# Reading a binder residue by residue: a minibinder against a Brachyspira leucine-rich repeat protein

The target is a leucine-rich repeat protein from Brachyspira, and the binder is an 85-residue minibinder. Every structure here is modelled, and the effect of each sequence change is inferred from how a structure prediction model judges the interface, not from an experiment.

Target sequence: MSIAECLRKQPDKHVFLYAENVIFEGNGKKWPNESFMNVKNLTGVYFPADMEAIGDNAFDNCTSLEAIVLGTNFKTMYPSMLAGVKNLKHVVYYGTRLDFTGANNGDAWKGIDQKQMTLYLGNFDGYKEIISGGKKYTTTNWARYTWKKVYYKGQFSIEDIIEVLE

Starting design: MSDLRDPDRPYIIFTARGATLAEAVARNADLIRRVNRAMPEYNVLVATEDDRDDDGRLPFVDVDADGRVSPVVYDDDGRLVIVPN

Predicted structure:
């Protein structure tokens, strides 16, 4: 019985899953495809720190999923990684890539309204002027998107994010 | 928070692989303490994919704000039930 199967049996409990110390053998450090489909009580996932990607449709029909926390090694934005995740509100990123959001490498954010989402950047000390296609990073702009708000290192905690989940 | 969750506290679940429950609790002890202090409305559980029971189910424990570990069992429907100390 997988953890996802266990969670599906807890329908009256919202669950925040903290998977920071999970080791993925034989999967190239990718969260498995379709693994958490229909886990409707999952409100957030703190992914393993060494995870590099999220598989296709991993969270399809996760109707309560509002937050994801991407670790320092996260690097690949597959177009279908967030398929079916329509209520996402909070994205935490602890990596250092300037354009991890996938704007140029396939659109993992297609159909998701970033203007209703808050981005939290754990390894950027603050916005700075970066000339990349003439755009600047600000309190609402990161890479090629406008977010509801962008927070930088020292301006947020995971506990505060968990506290506001539905 | 949802008002509909008041009689049934939500879970924060720490999972582990390649670890016993005791190792998983120890690896996350500082964060579990911080989370329990910040969000007393949650029950904090720790699970491992190792040491599965005879039915192949993941073992769980509850860890409270003082670091006390309580057993967690499965009911007949597969729901997690925290056993009071």
């Amino acid at each position: 019985m997988s953890i996802a199967e266990c969670l599906r049996k807890q329908p009256d409990k919202h669950v925040f899953l903290y998977a920071e110390n999970v080791i993925f053998e034989g999967n190239g450090k990718k969260w498995p495809n379709e693994s958490f489909m229909n886990v409707k009580n999952l409100t957030g996932v703190y992914f393993p720190a060494d995870m590099e990607a999220i598989g296709d449709n991993a969270f399809d029909n996760c109707t309560s999923l509002e937050a994801i926390v991407l670790g320092t090694n996260f690097k690949t934005m597959y177009p279908s990684m967030l398929a079916g995740v329509k209520n996402l509100k909070h994205v935490v990123y602890y990596g250092t890539r300037l354009d991890f959001t996938g704007a140029n490498n396939g659109d993992a954010w297609k159909g998701i309204d970033q203007k209703q989402m808050t981005l939290y950047l754990g390894n950027f000390d603050g916005y700075k002027e970066i000339i990349s296609g003439g755009k600047k990073y600000t309190t609402t702009n990161w890479a090629r998107y406008t977010w509801k708000k962008v927070y930088y290192k020292g301006q947020f905690s995971i506990e505060d994010i968990i506290e506001v989940l539905e | 928070m949802s008002d509909l969750r008041d009689p049934d506290r939500p879970y924060i679940i720490f999972t582990a692989r390649g670890a016993t429950l005791a190792e998983a609790v120890a690896r996350n002890a500082d964060l579990i303490r911080r989370v329990n202090r910040a969000m007393p409305e949650y029950n904090v559980l720790v699970a491992t994919e190792d040491d599965r029971d005879d039915d192949g189910r993941l073992p769980f424990v509850d860890v409270d704000a003082d670091g006390r570990v309580s057993p967690v069992v499965y009911d007949d429907d597969g729901r997690l039930v925290i056993v009071p100390n």

How does the starting design sit? In the model, its first strand, Tyr11 to Thr15, lies beside the target strand His14 to Tyr18, and the two pair through their backbones. The binder's first helix and the loop after it face the target's acidic helix, around Glu159, Ile162 and Glu163. Its later strands and loops cover the target's other end, near Met1, Ile3, Cys6 and Gln10. This is the first best design so far, and each mutant is judged against whichever design holds that place.

## 1. Leu80Ser

Leu80 sits on the binder's last strand. What happens when this greasy side chain becomes a small polar one?

Result: the mutant is much less likely to bind, by the model, so Leu80 stays. Leu80 lies against the target's Cys6 and Gln10. Ser80 keeps the backbone hydrogen bond to Gln10 and adds polar contacts with Gln10 and Lys13, but loses the packing on Cys6. Probably the lost nonpolar surface matters more than the added hydrogen bonds.

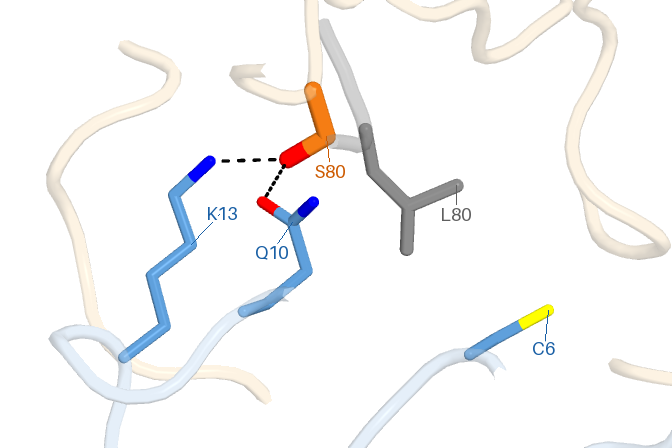
Leu80Ser in close-up, with the old side chain gray, the new one orange and target residues Cys6, Gln10 and Lys13 blue. The close-ups each come from a single predicted structure, whose polar contacts are dashed; a bond that most other predictions lack is treated as absent in the text.

## 2. Arg9Asn and Phe60Arg

Two substitutions come together: Arg9Asn in the loop before the first strand, and Phe60Arg on the third strand. Can the interface take both?

Result: by the model, this mutant is far less likely to bind, and neither change is kept. In the best design so far, Arg9 makes a backbone hydrogen bond to the target's Lys13, and Phe60 rests on Cys6. The mutant's placement is too uncertain to read new contacts. A charged arginine in place of an aromatic ring beside Cys6 is a plausible problem, but the pair can't be separated here.

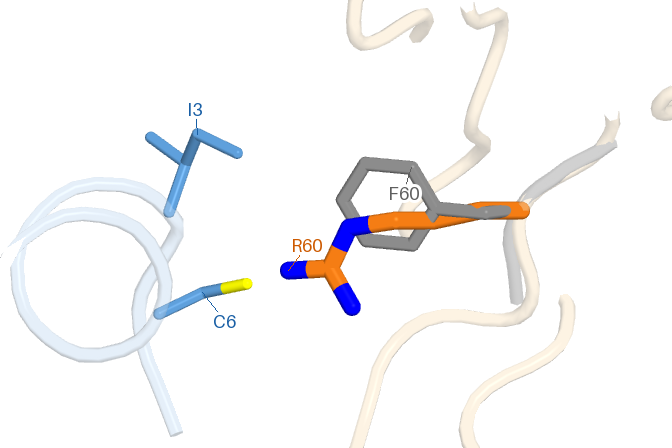
Phe60Arg, laid onto the earlier design's pose, near target residues Ile3 and Cys6.

## 3. Asp8Ser and Ile12Val

Asp8 is in the loop leading to the first strand, and Ile12 is on the strand itself. What if the first loses its charge and the second becomes slightly smaller?

Result: the mutant is about as likely to bind, by the model, and the best design so far stays unchanged. Asp8 forms a salt bridge with the target's Lys13 but also sits near Asp12, which carries the same charge as it does. Ser8 gives up both effects, which may roughly cancel. Val12 still packs on Phe16, as Ile12 does.

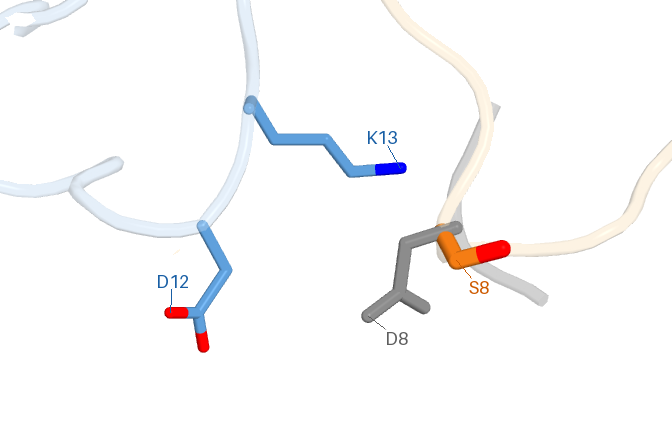
Asp8Ser beside target residues Asp12 and Lys13.

## 4. Phe14Leu and Gly56Leu

Phe14 is on the first strand; Gly56 is in a distant loop. Does the design accept leucine at both?

Result: it is far less likely to bind, by the model, and both substitutions are dropped. Yet Leu14 still packs on the target's Tyr18, and Leu56 keeps its backbone pairing with Met1. Elsewhere, the side chains of Arg17 and Arg52 lose hydrogen bonds to the backbones of Ile23 and Met1. Those losses may contribute, but the contacts don't account for so large a drop, or show which leucine is responsible.

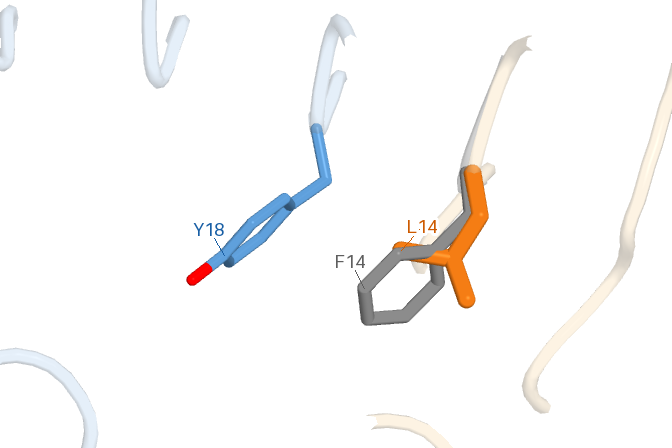
Phe14Leu against target residue Tyr18.

## 5. Tyr11Asp and Arg34Lys

Tyr11 opens the first strand, and Arg34 lies on the first helix. What do a new negative charge at 11 and a swap of one positive residue for another at 34 do?

Result: the mutant is less likely to bind, by the model, and is set aside. Asp11 keeps the backbone pairing with His14 and Phe16 and gains a salt bridge with Lys13, but no longer packs on Val15. Lys34 still pairs with Glu159. A short charged side chain probably covers Val15 poorly, though the two substitutions are not tested apart.

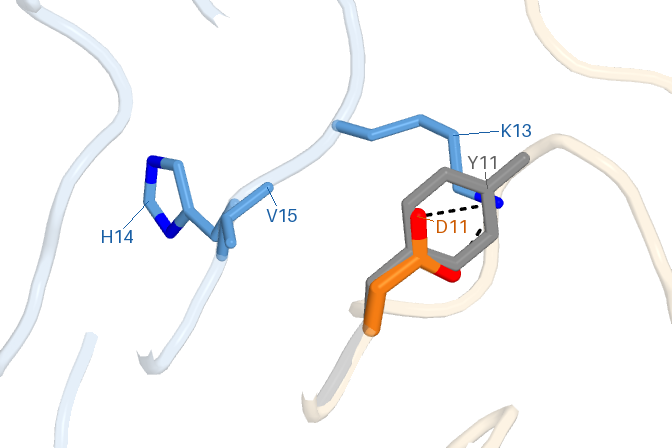
Tyr11Asp near target residues Lys13, His14 and Val15.

## 6. Arg27Leu

Arg27 is on the first helix, at the edge of the interface. Would a greasy leucine serve better?

Result: by the model, the mutant is less likely to bind, and Arg27 remains. Arg27 has only slight contact with the target's Asn21, while Leu27 packs against it. So a contact is gained locally and the prediction still falls. Thr15 loses its packing on Ile3, some distance away, but the contacts give no clear reason for the result.

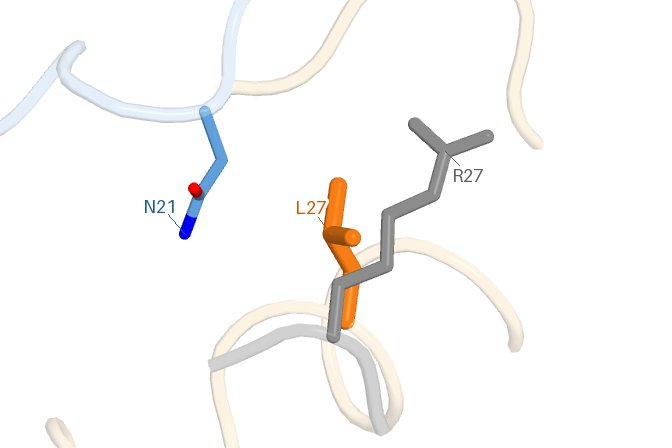
Arg27Leu beside target residue Asn21.

## 7. Thr15Tyr

Thr15 is at the end of the first strand. What could a much larger, aromatic side chain do there?

Result: the mutant is more likely to bind, by the model, and becomes the best design so far, so Tyr15 is carried forward. Thr15 packs on the target's Ile3 and pairs with Tyr18 through the backbone. Tyr15 keeps both contacts and also reaches Leu17 and Val22. The likely gain is the extra nonpolar surface the ring covers.

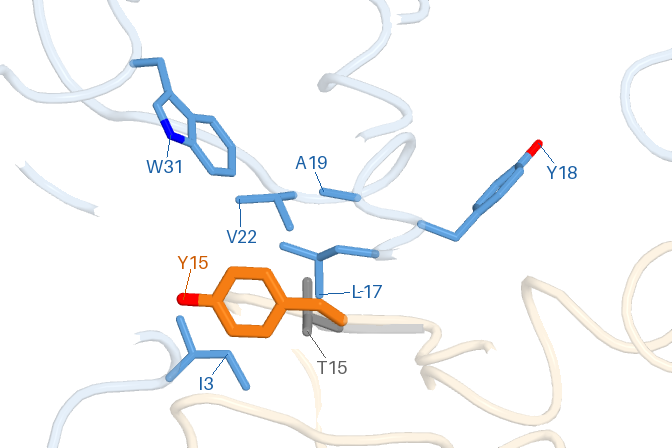
Thr15Tyr among target residues Ile3, Leu17, Tyr18, Ala19, Val22 and Trp31.

## 8. Tyr11Gln and Arg27Thr

Positions 11 and 27 come up again, now with uncharged polar side chains at both. Does removing the charge from the replacements help?

Result: this mutant is less likely to bind, by the model, than the design with Tyr15, which stays in place. Gln11 keeps the strand pairing and the contact with Lys13 but, like Asp11 before it, loses Val15. Thr27 packs on Asn21, where Arg27 has only slight contact. The lost cover over Val15 is a reasonable suspect, but the substitutions arrive together.

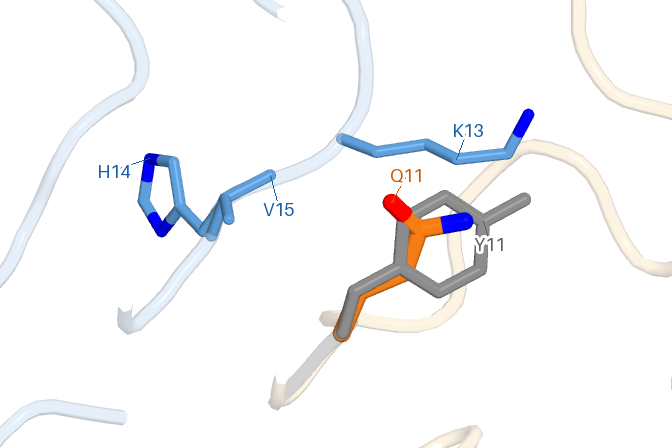
Tyr11Gln near target residues Lys13, His14 and Val15.

## 9. Arg9Pro

Position 9 returns, this time alone. Does the loop need arginine's long, charged side chain?

Result: the prediction is essentially unchanged, and the best design so far keeps Arg9. Both Arg9 and Pro9 make a backbone hydrogen bond to the target's Lys13. Because that bond does not involve the arginine side chain, losing the side chain probably costs little.

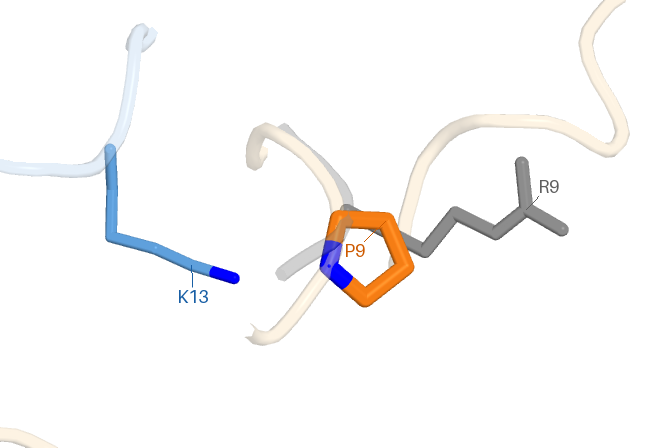
Arg9Pro beside target residue Lys13.

## 10. Met39Tyr and Tyr74Gln

Met39 follows the first helix, and Tyr74 is on the fourth strand. What if an aromatic ring is added at one and removed from the other?

Result: the mutant is less likely to bind, by the model, and neither substitution is kept. Met39 packs on the target's Glu159, Ile162 and Glu163. Tyr39 keeps the last two and adds side-chain hydrogen bonds to the backbones of Glu159 and Glu163. Gln74 loses most of Tyr74's contact with Met1, perhaps because it offers less nonpolar surface, but the shares of the two changes remain unknown.

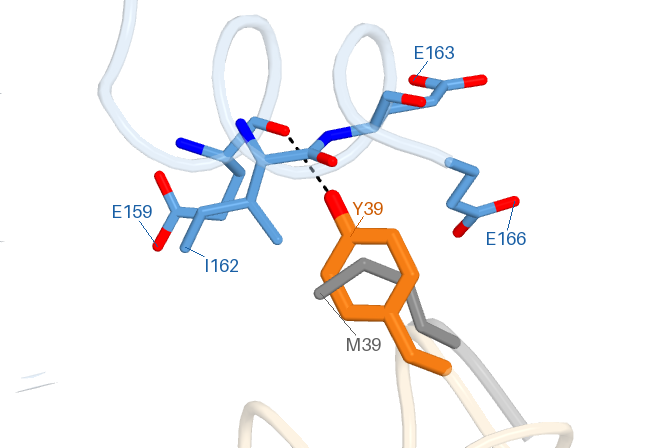
Met39Tyr near target residues Glu159, Ile162, Glu163 and Glu166.

## 11. Arg34Tyr and Arg79Gln

Here two positive charges go: Arg34 on the first helix and Arg79 on the last strand. Are they needed?

Result: without them the design is less likely to bind, by the model, so both arginines stay. Arg34 forms a salt bridge with the target's Glu159; Tyr34 packs on that residue but has no positive charge to pair with it. Arg79 and Gln79 both make only slight contact with the target. The missing salt bridge is the likelier cause, not a proven one.

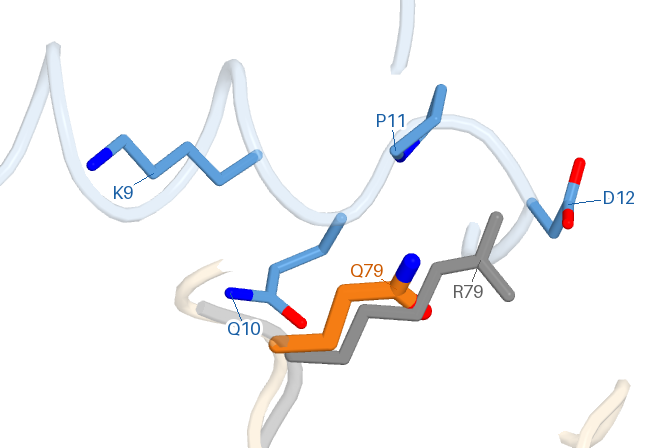
Arg79Gln near target residues Lys9, Gln10, Pro11 and Asp12.

## 12. Phe14Asn and Arg52Glu

Phe14 is tried again, now as a small polar residue, while Arg52, in a loop, has its charge reversed. Can the interface absorb this?

Result: the mutant is less likely to bind, by the model, and is not carried forward. Phe14 packs on the target's Tyr18, whereas Asn14 makes only slight contact. The Arg52 side chain hydrogen-bonds to the backbone of Met1, and Glu52 loses that bond. Either loss could matter, and the contacts don't divide the blame.

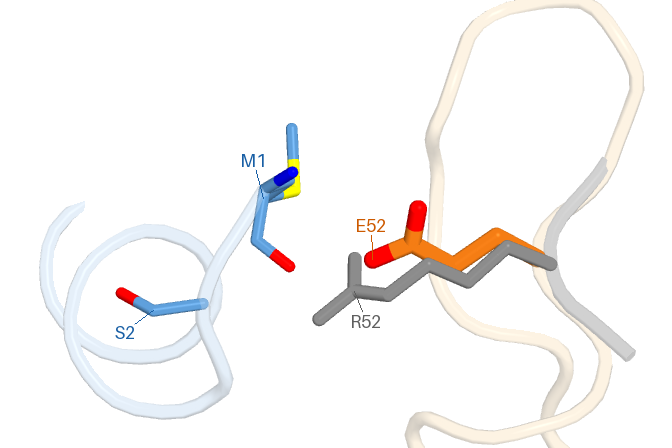
Arg52Glu near target residues Met1 and Ser2.

## 13. Ala38Arg and Met39Val

Neighbors at the end of the first helix change together: Ala38 becomes long and positive, and Met39 becomes shorter. How does the acidic helix opposite respond?

Result: the mutant is more likely to bind, by the model. It becomes the best design so far, and Arg38 and Val39 join Tyr15. Ala38 packs on the target's Glu159; Arg38 does too, and adds salt bridges with Asp160 and Glu163. Val39 keeps only Glu163 of Met39's three contacts. The new opposite-charge pairs probably drive the gain, though Arg38 is never tested without Val39.

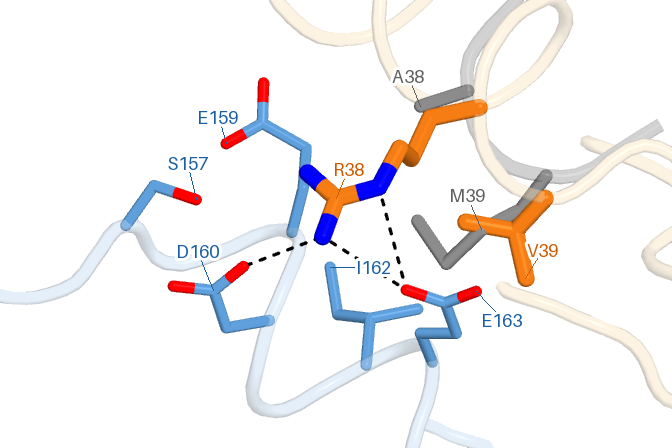
Ala38Arg and Met39Val near target residues Ser157, Glu159, Asp160, Ile162 and Glu163.

## 14. Arg38Asn and Val39Met

Now Arg38 becomes a neutral asparagine, and Val39 goes back to methionine. Can methionine's wider reach make up for the missing charge?

Result: it does not seem to. The mutant is less likely to bind, by the model, and Arg38 and Val39 stay. Met39 regains its packing on the target's Glu159, Ile162 and Glu163, but Asn38 loses both salt bridges. This fits the idea that positive charge helps here, without isolating either position.

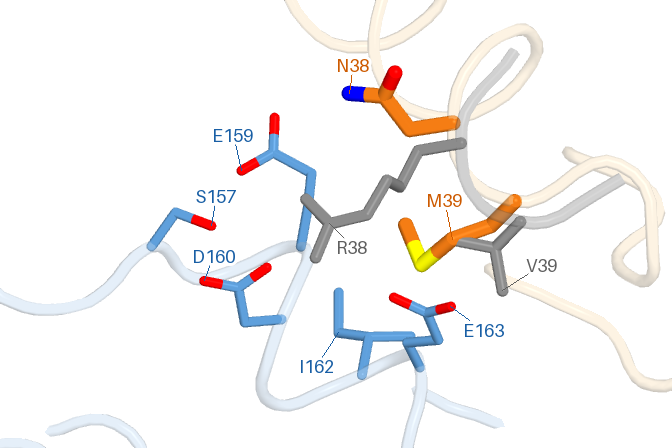
Arg38Asn and Val39Met near target residues Ser157, Glu159, Asp160, Ile162 and Glu163.

## 15. Ile13Thr and Leu80Phe

Ile13 is in the middle of the first strand, and Leu80 is on the last. What if one becomes smaller and more polar while the other becomes bulkier?

Result: the mutant is far less likely to bind, by the model, and is dropped. Thr13 keeps its backbone pairing with the target's Phe16 and Tyr18 and its packing on Leu17, but loses Val15. Phe80 keeps Gln10 but loses Cys6. Both positions give up nonpolar contact, a likely cost that can't be split between them.

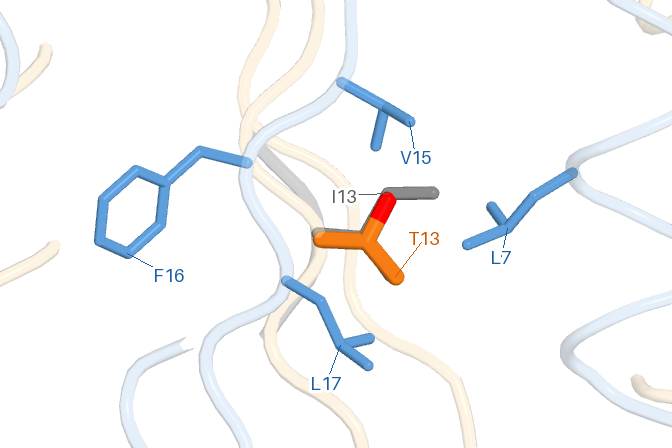
Ile13Thr near target residues Leu7, Val15, Phe16 and Leu17.

## 16. Ile13Glu and Arg52Lys

What if position 13 takes a negative charge, while Arg52 keeps its positive charge as lysine?

Result: again the design is far less likely to bind, by the model, and nothing is carried forward. Glu13 still pairs through its backbone, but its side chain loses both Val15 and Leu17. Lys52 keeps the hydrogen bond to Met1's backbone. That points to Glu13, whose charge suits these nonpolar neighbors poorly, though not conclusively.

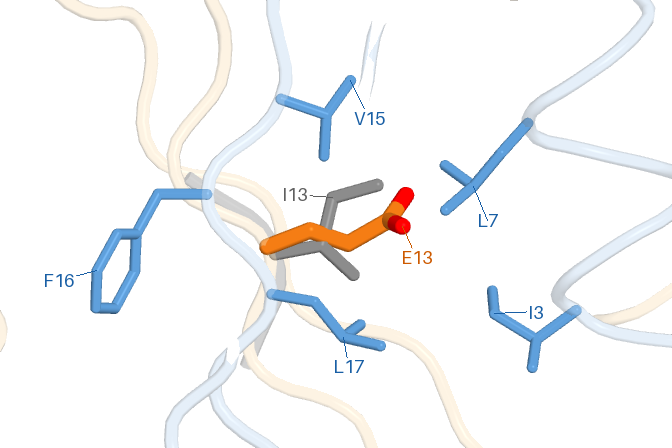
Ile13Glu near target residues Ile3, Leu7, Val15, Phe16 and Leu17.

## 17. Arg17Gln

Arg17 is in the loop just after the first strand. Does its positive charge earn its place?

Result: the mutant is about as likely to bind, by the model, and Arg17 is retained. Arg17 packs on the target's Val22. Gln17 instead packs on Ile23 and hydrogen-bonds to its backbone. One modest set of contacts seems to replace another.

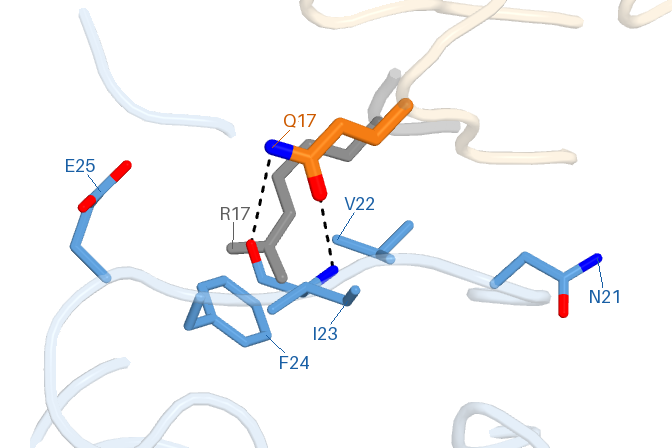
Arg17Gln near target residues Asn21, Val22, Ile23, Phe24 and Glu25.

## 18. Phe14Ile

Phe14 now changes alone, to a branched nonpolar residue. Is the aromatic ring essential?

Result: the prediction barely moves, and Phe14 stays. Both side chains pack on the target's Tyr18, so nonpolar contact may be enough. Leu31 loses its packing on Ile158 and Glu159, while new polar contacts form with Glu20, with no clear net effect.

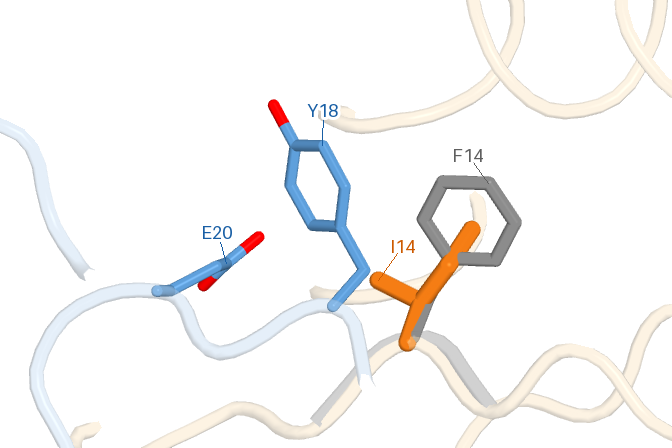
Phe14Ile near target residues Tyr18 and Glu20.

## The overall best

The best design overall carries three substitutions from the start: Thr15Tyr, Ala38Arg and Met39Val. It is far more likely to bind than the starting design, by the model; whether it really binds is unknown.

Final design: MSDLRDPDRPYIIFYARGATLAEAVARNADLIRRVNRRVPEYNVLVATEDDRDDDGRLPFVDVDADGRVSPVVYDDDGRLVIVPN

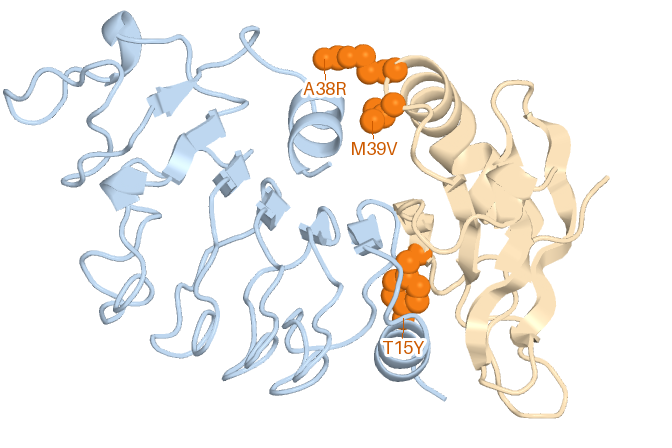
The whole final complex, with the target pale blue, the binder pale orange and the side chains that differ from the start shown as orange spheres.

## What this target wants from a binder

The predictions favor a first strand that pairs with the target's His14 to Tyr18 and carries nonpolar side chains. Isoleucine suits position 13, beside Val15 and Leu17; the polar and charged replacements both coincide with large drops, though each has a partner change. Tyrosine at 11 covers Val15, and tyrosine at 15 reaches Ile3, Leu17 and Val22. Position 14 accepts phenylalanine or isoleucine against Tyr18.

At the other end, leucine at 80 is favored beside Cys6 and Gln10, and serine there is clearly disfavored. Keeping Phe60 on Cys6 and Tyr74 on Met1 looks prudent, but neither is tested alone.

Facing Glu159, Asp160 and Glu163, the predictions favor positive side chains: arginine at 34 and, together with Val39, at 38. Position 52 also seems to prefer a positive residue that can reach Met1's backbone, with less certainty.

Positions 9 and 17 look tolerant, since proline and glutamine do about as well there. What to avoid, above all, is trading buried nonpolar contact for polarity or charge: new hydrogen bonds or a salt bridge do not rescue Ser80 or the Asp11 mutant in these predictions. Nor is a new contact proof of improvement, as Leu27 shows.